The starting design was a 68-residue minibinder against the divalent-cation tolerance protein CutA.

Target sequence: MTLPAAVVVLCTAPDEATAQDLAAKVLSEKLAACATLLPGATSLYYWEGKLEQEYEVQMLLKSDVDKQQALLDCLKSHHPYQTPELLVLPVLHGDNDYLSWLNASLR

Starting design: GPGKLLNREEFFERAGEVFGDTMRRKLAEFRAALEAGDREEAEKVFAEMEKAVRDHKERLAEIAKMPQ

Structure prediction before any mutation:
């Protein structure tokens, strides 16, 4: 018997307060087991033909395939951006003890 | 990220979009469970739909408290 495959969801937030609010919500709902918040990100992209620069907080949300859609829905519903970054990365391998903890945290 | 920040009215619209998408997926799961004769799964999905309705009502109340 294997545990559900783990995923990491990438999501950026405009500031630490927003990132913390989003993280608290998804953790309390058991949609993510851990939220790692990395302040100090600089995002560069073209918008309407101009190069934009934003300072953001990168969120790394650890979850699994059973919870990922509910996690994405919750983030999308609460996120202040019109088009928030919401990307799911599969975890190819993980330490069994860590993955067991992650699974238990999502129940 | 790209684009603009949502205002309160746009949060209401987003909440409806997410809820509608969620319910559409859950109804398909419920129907599939019924067609398979899997009562335990059907009851699980129905409970998830009830929770989604409660969560949606709570979210709307939260948005109503936001500044315009």
């Amino acid at each position: 018997m294997t545990l559900p495959a783990a995923v990491v969801v990438l999501c950026t937030a405009p500031d630490e307060a927003t990132a913390q609010d989003l993280a608290a919500k998804v953790l309390s709902e058991k949609l993510a087991a851990c939220a790692t918040l990395l302040p100090g990100a600089t995002s560069l992209y073209y918008w309407e033909g101009k190069l934009e620069q934003e300072y953001e907080v990168q969120m790394l949300l650890k979850s699994d395939v059973d919870k990922q859609q509910a996690l994405l829905d919750c983030l999308k519903s609460h996120h202040p951006y019109q088009t928030p970054e919401l990307l799911v990365l599969p975890v190819l391998h993980g330490d069994n003890d860590y993955l067991s903890w992650l699974n238990a945290s999502l129940r | 990220g790209p684009g603009k920040l949502l205002n309160r009215e746009e949060f209401f619209e987003r909440a409806g979009e997410v809820f509608g998408d969620t319910m559409r997926r859950k109804l398909a799961e419920f129907r599939a469970a019924l067609e398979a004769g899997d009562r335990e799964e059907a009851e699980k999905v129905f409970a998830e739909m009830e929770k989604a309705v409660r969560d949606h009502k709570e979210r709307l109340a939260e948005i109503a408290k936001m500044p315009q």

All structures and binding outcomes here are computed predictions, and none came from an assay.

The binder's N-terminal loop lay against the target's strand residues Y45, W47, E54 and E56, then followed the target's P80–Q82 loop, making backbone hydrogen bonds through K4 and L6. The binder's first helix covered target residues from Q69 to P80. From its second helix, R59 reached target S77 and H78, and K51 paired with target E29. Each candidate was made from the running best, initially this design.

## Candidate 1: R14Q

The interface with R14Q was predicted to be far worse than that of the running best. In the first helix, R14 had rested against target K76 and hydrogen-bonded to the backbones of K76 and Q82. The mutant had no reliable placement, perhaps because glutamine is too short to bridge those sites.

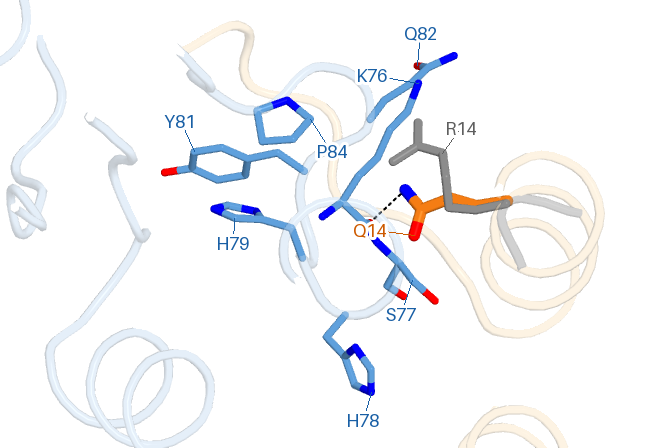
R14Q near target K76 and Q82, with the old side chain gray, the new one orange and target residues blue. Only one of the repeated predictions is pictured each time, with dashes for its possible hydrogen bonds; a bond that most other predictions lack is treated as absent in the text.

## Candidate 2: K4R and R59G

With K4R and R59G, the binder was expected to bind less tightly. Loop residue K4 had bonded to target Q82 through its backbone, which arginine could also do. Glycine, however, removed the side chain that reached target S77 and H78, and tends to destabilize helices. That made R59G the likelier cause, though it was not isolated and the complex was uncertain.

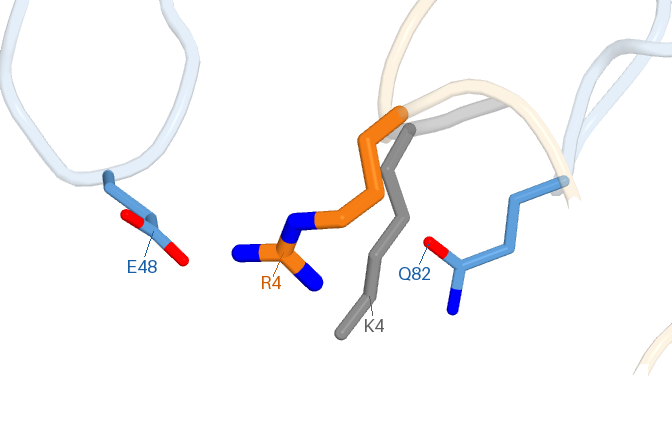
K4R beside target E48 and Q82.

## Candidate 3: A15R and R25E

Together, A15R and R25E sharply lowered predicted affinity. Both sat in the first helix, where A15 had grazed target S77, while R25 had lain against target Q69 and formed a salt bridge with D73. No dependable pose emerged. Crowding at position 15 and charge repulsion at 25 were both plausible.

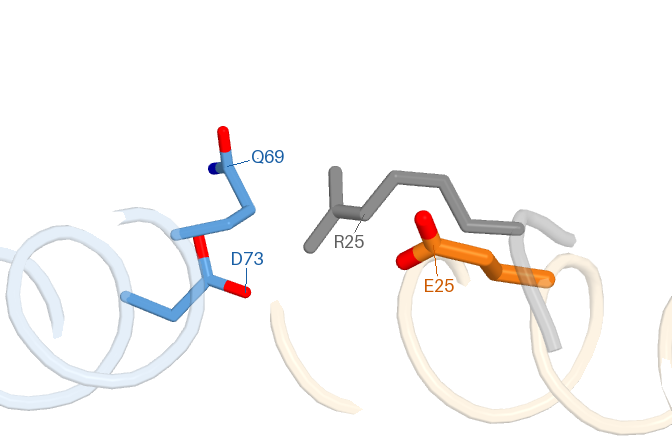
R25E beside target Q69 and D73.

## Candidate 4: F11Y

In the model, F11Y left the binder about as sticky toward the target as before. Tyrosine lay against target H79 and P80 just as phenylalanine had, and its added hydroxyl found no evident partner. The running best stood.

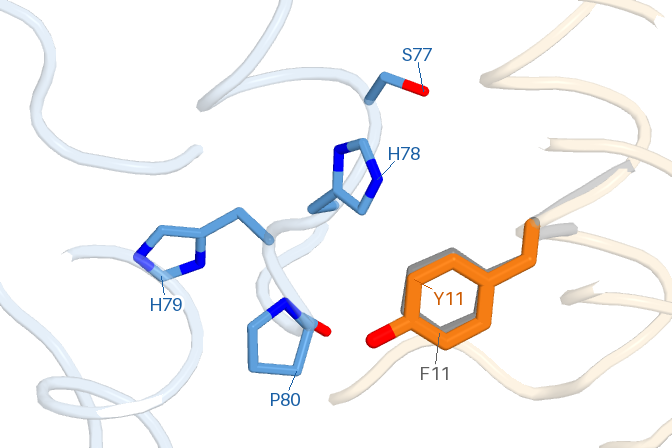
F11Y beside target H79 and P80.

## Candidate 5: E10R and R59L

The interface with E10R and R59L was predicted to be much worse than the running best's. E10, in the first helix, had only brushed target Q82. Leucine could not reproduce R59's hydrogen bond to the target S77 backbone, but the binder's position was unresolved and the charge reversal at 10 may also have mattered.

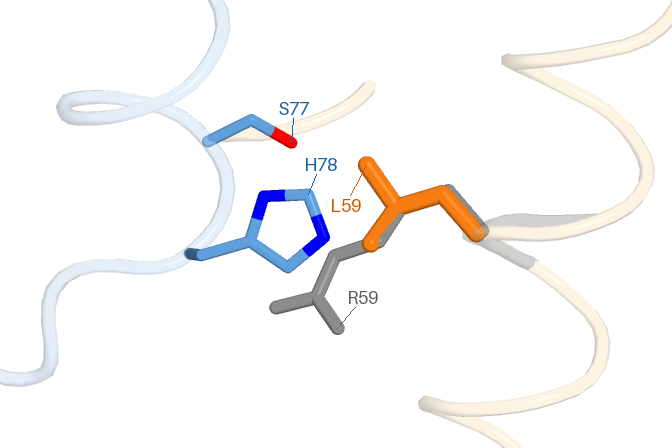
R59L near target S77 and H78, with the variant overlaid on the earlier design's pose.

## Candidate 6: F11M and E17D

With F11M and E17D, the binder was expected to bind about as tightly. Methionine only skimmed target S77, H78 and H79, the shorter aspartate lost E17's salt bridge to target K76, and binder L6 lost its nonpolar contact with target P80. These losses did not explain the level outcome, which suggested those contacts were dispensable. Neither mutation was kept.

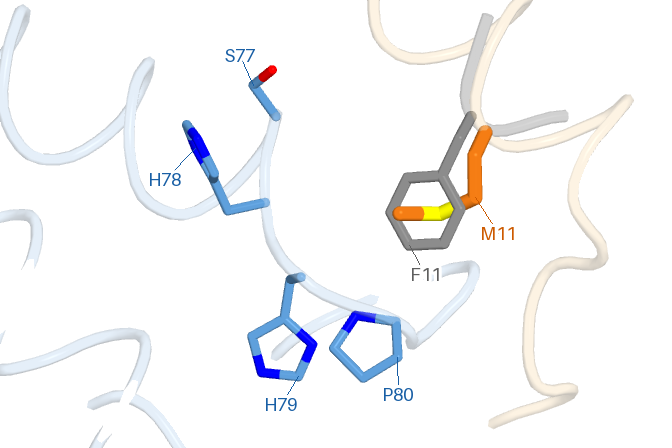
F11M near target S77, H78, H79 and P80.

## Candidate 7: R25E

Against the running best, R25E alone greatly lowered predicted affinity and left no credible pose. It put a negative charge where arginine had paired with target D73, presumably turning attraction into repulsion. This mutation was therefore enough to account for candidate 3, leaving A15R's effect unknown.

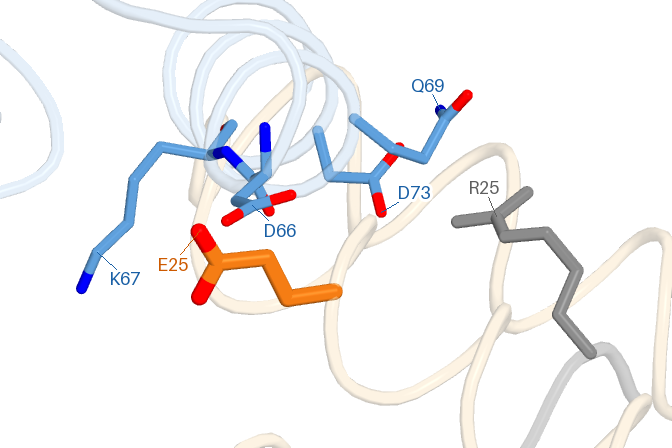
R25E near target Q69 and D73, with the variant overlaid on the earlier design's pose.

## Candidate 8: L6Y and T22Y

L6Y and T22Y rendered the modelled binder far less sticky. L6 had nestled against target P80, Y81 and Q82, with a backbone bond to P80, and T22 in the first helix had hydrogen-bonded to target D73. Either bulky ring might have prevented a close fit, but the uncertain structure could not show which.

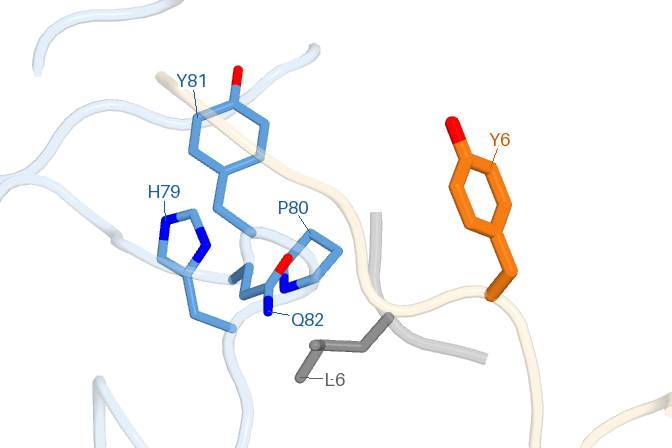
L6Y beside target P80, Y81 and Q82.

## Candidate 9: L5I and V18K

The predicted interface with L5I and V18K was far poorer than the running best's. L5 had covered target P80 and Y81, and V18 had sat against target D73, K76 and S77. The pair could not be placed reliably. Lysine may have been crowded or repelled by target K76, and isoleucine's branching may have disturbed the loop.

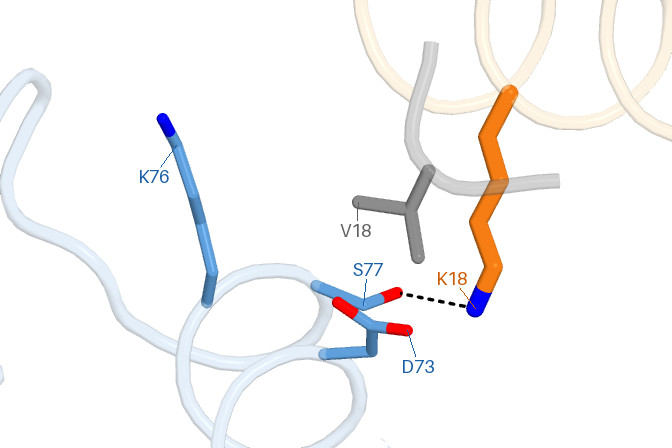
V18K beside target D73, K76 and S77.

## Candidate 10: R14E

With R14E, the binder was expected to bind far less tightly, and its pose was undetermined. A negative charge near target K76 might look attractive, but glutamate cannot donate hydrogen bonds to backbone carbonyls. Taken with R14Q, this suggested that arginine's reach and bonding outweighed any repulsion from K76.

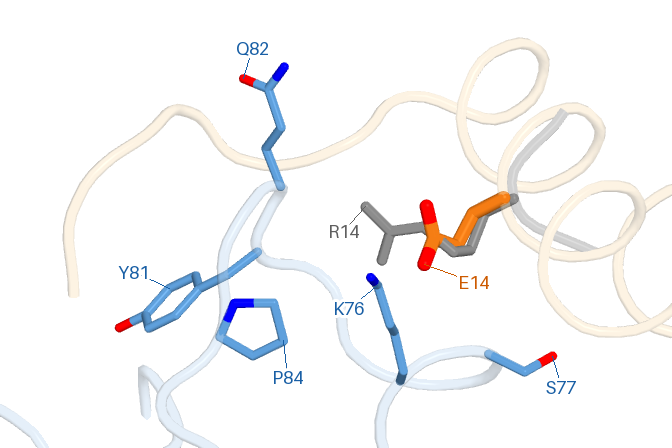
R14E near target K76 and Q82.

## Candidate 11: L5V and L6I

Relative to the running best, L5V and L6I lowered predicted affinity, with no trustworthy pose. Both replacements were hydrophobic but branch closer to the backbone than leucine. The target's P80–Q82 loop therefore seemed sensitive to shape, although the two effects were not separated.

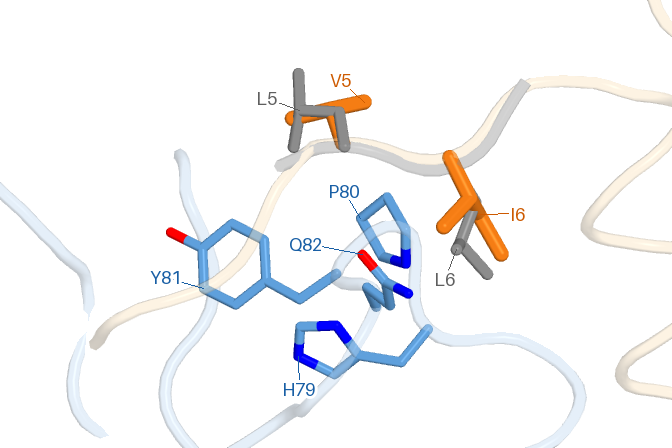
L5V and L6I along target P80, Y81 and Q82.

## Candidate 12: E62D

E62D made the modelled binder neither noticeably more nor less sticky. In the second helix, E62 had only brushed target K25 and H78, and the shorter aspartate made no lasting contact. There was apparently little to lose, and the mutation was not kept.

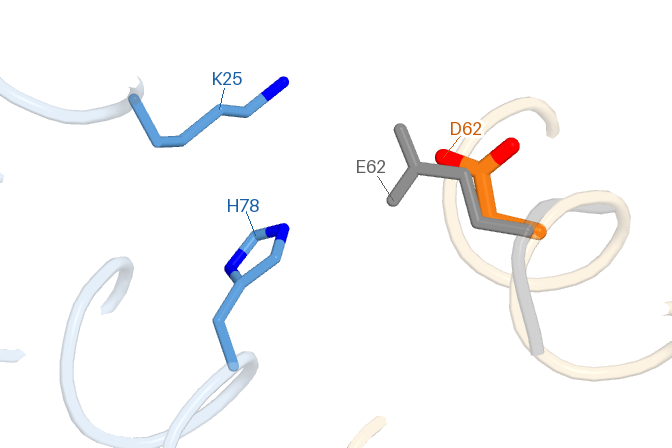
E62D near target K25 and H78.

## Candidate 13: E10K

The interface with E10K was predicted to be worse than the running best's, and the complex was poorly defined. E10's faint contact with target Q82 did not explain this. One possibility was that the glutamate steadied binder R14, one helical turn away, which a positive residue would instead repel.

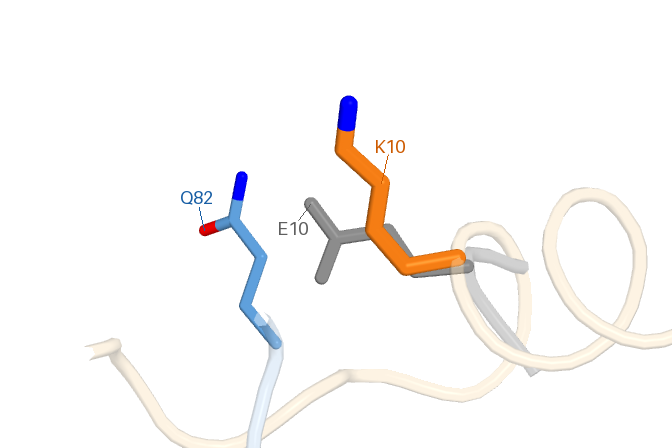
E10K near target Q82.

## Candidate 14: T22I

With T22I, the binder was expected to bind more tightly, and this became the running best. Isoleucine gave up threonine's hydrogen bond to target D73 but rested against the same residue. Elsewhere, binder F11 gained contact with target H78, binder E62 formed a salt bridge with target K25, and binder D55 no longer sat close to the like-charged target E29. The larger nonpolar side chain may have seated the helices better.

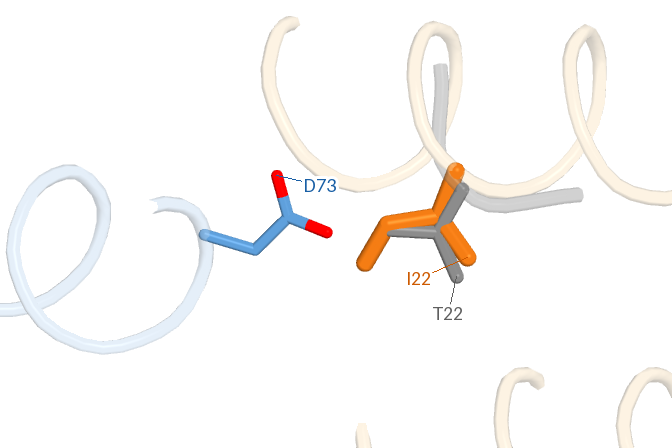
T22I beside target D73.

## Candidate 15: R25F

Against the new running best, R25F steeply lowered predicted affinity and left the binder without a settled position. Phenylalanine offered surface for target Q69 but no charge for D73. With neutral and negative replacements both faring badly, the salt bridge itself appeared important.

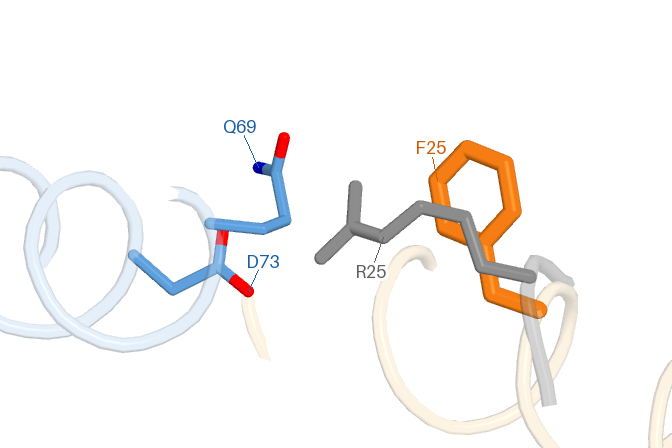
R25F beside target Q69 and D73.

## Candidate 16: K4V

K4V left the modelled binder about equally sticky and was not kept. Valine retained the backbone bond to target Q82 and added side-chain contact with W47 and Q82. Binder G3 gained a backbone bond to target Y45, while G1 lost its bond to target E54 and F11 left target H78. These changes may have offset each other.

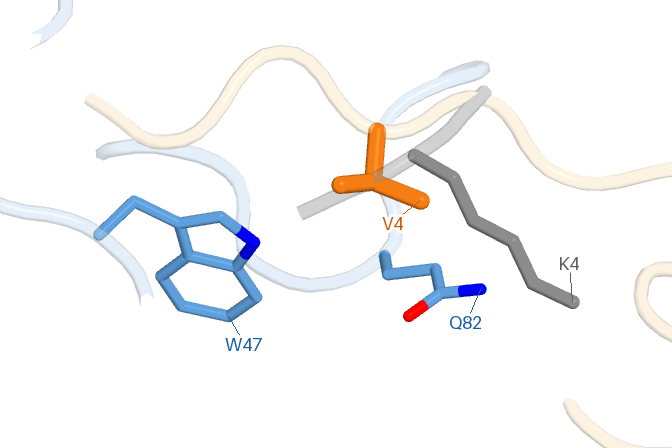
K4V beside target W47 and Q82.

## Candidate 17: P2Y and F11M

The interface with P2Y and F11M was predicted to roughly equal the running best's, so neither was kept. Tyrosine met target Y45 and W47 as proline had, and methionine again made only glancing contact. Binder G1 lost its bonds to target Y45 and E54, and R59 lost a hydrogen bond to target S77, at no apparent net cost.

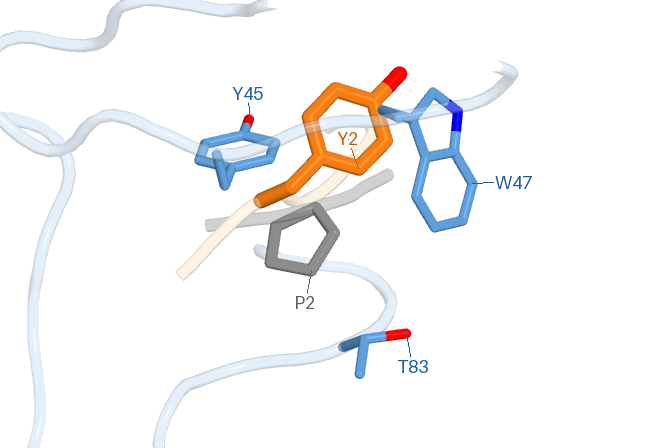
P2Y near target Y45, W47 and T83.

## Candidate 18: G3R and K4R

With G3R and K4R, the binder was expected to bind more tightly, and both were kept. G3 had scarcely reached target W47 and Q82, whereas R3 lay against target Y45, E54, E56 and Y81 and formed a salt bridge with E56. R4 kept the backbone bond to target Q82 and added another hydrogen bond to it. Binder G1 lost its three bonds, but P2 gained backbone bonds to target Q82 and T83. Filling this aromatic, acidic patch plausibly helped, though neither mutation was tested alone.

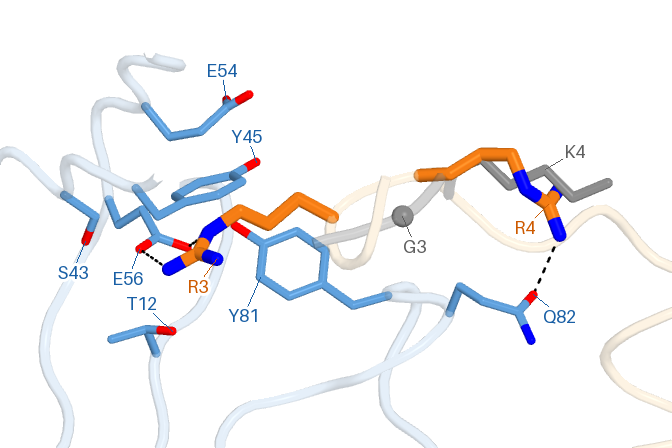
G3R and K4R among target Y45, E54, E56, Y81 and Q82.

## The final design

The overall best was candidate 18, carrying G3R, K4R and T22I. It was predicted to bind far better than the starting design, with a confidently modelled interface.

Final sequence: GPRRLLNREEFFERAGEVFGDIMRRKLAEFRAALEAGDREEAEKVFAEMEKAVRDHKERLAEIAKMPQ

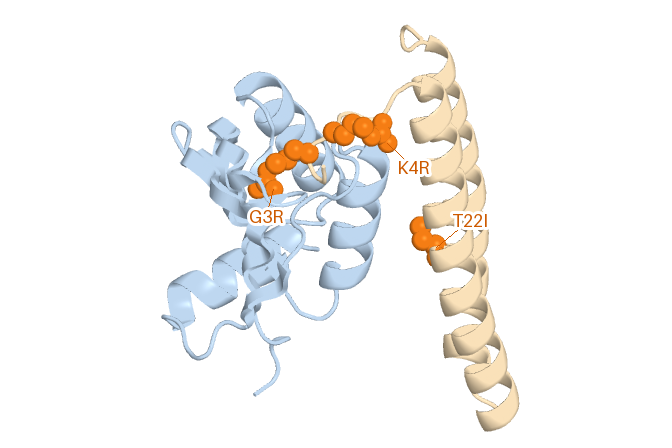
The final complex, with the target pale blue, the binder pale orange and the side chains that differ from the start as orange spheres.

## What the target wants

The predictions favored a binder loop whose backbone, at positions 2, 4 and 6, bonded along target P80–T83. The best version combined arginines at 3 and 4, reaching target E56 and Q82, with leucines at 5 and 6 over target P80 and Y81.

In the first helix, they favored arginine at 14 for the target's K76 and Q82 backbones, arginine at 25 for target D73, and compact hydrophobic residues between them, V18 and I22. R59 also seemed worth keeping for target S77 and H78, though it was never changed alone. Binder positions 2, 11, 17 and 62 tolerated the replacements tried.

The clearest things to avoid were replacing R14 or R25 and putting lysine at 10. Evidence from paired mutations also cautioned against reshaping L5 and L6, lysine at 18 and tyrosine at 22.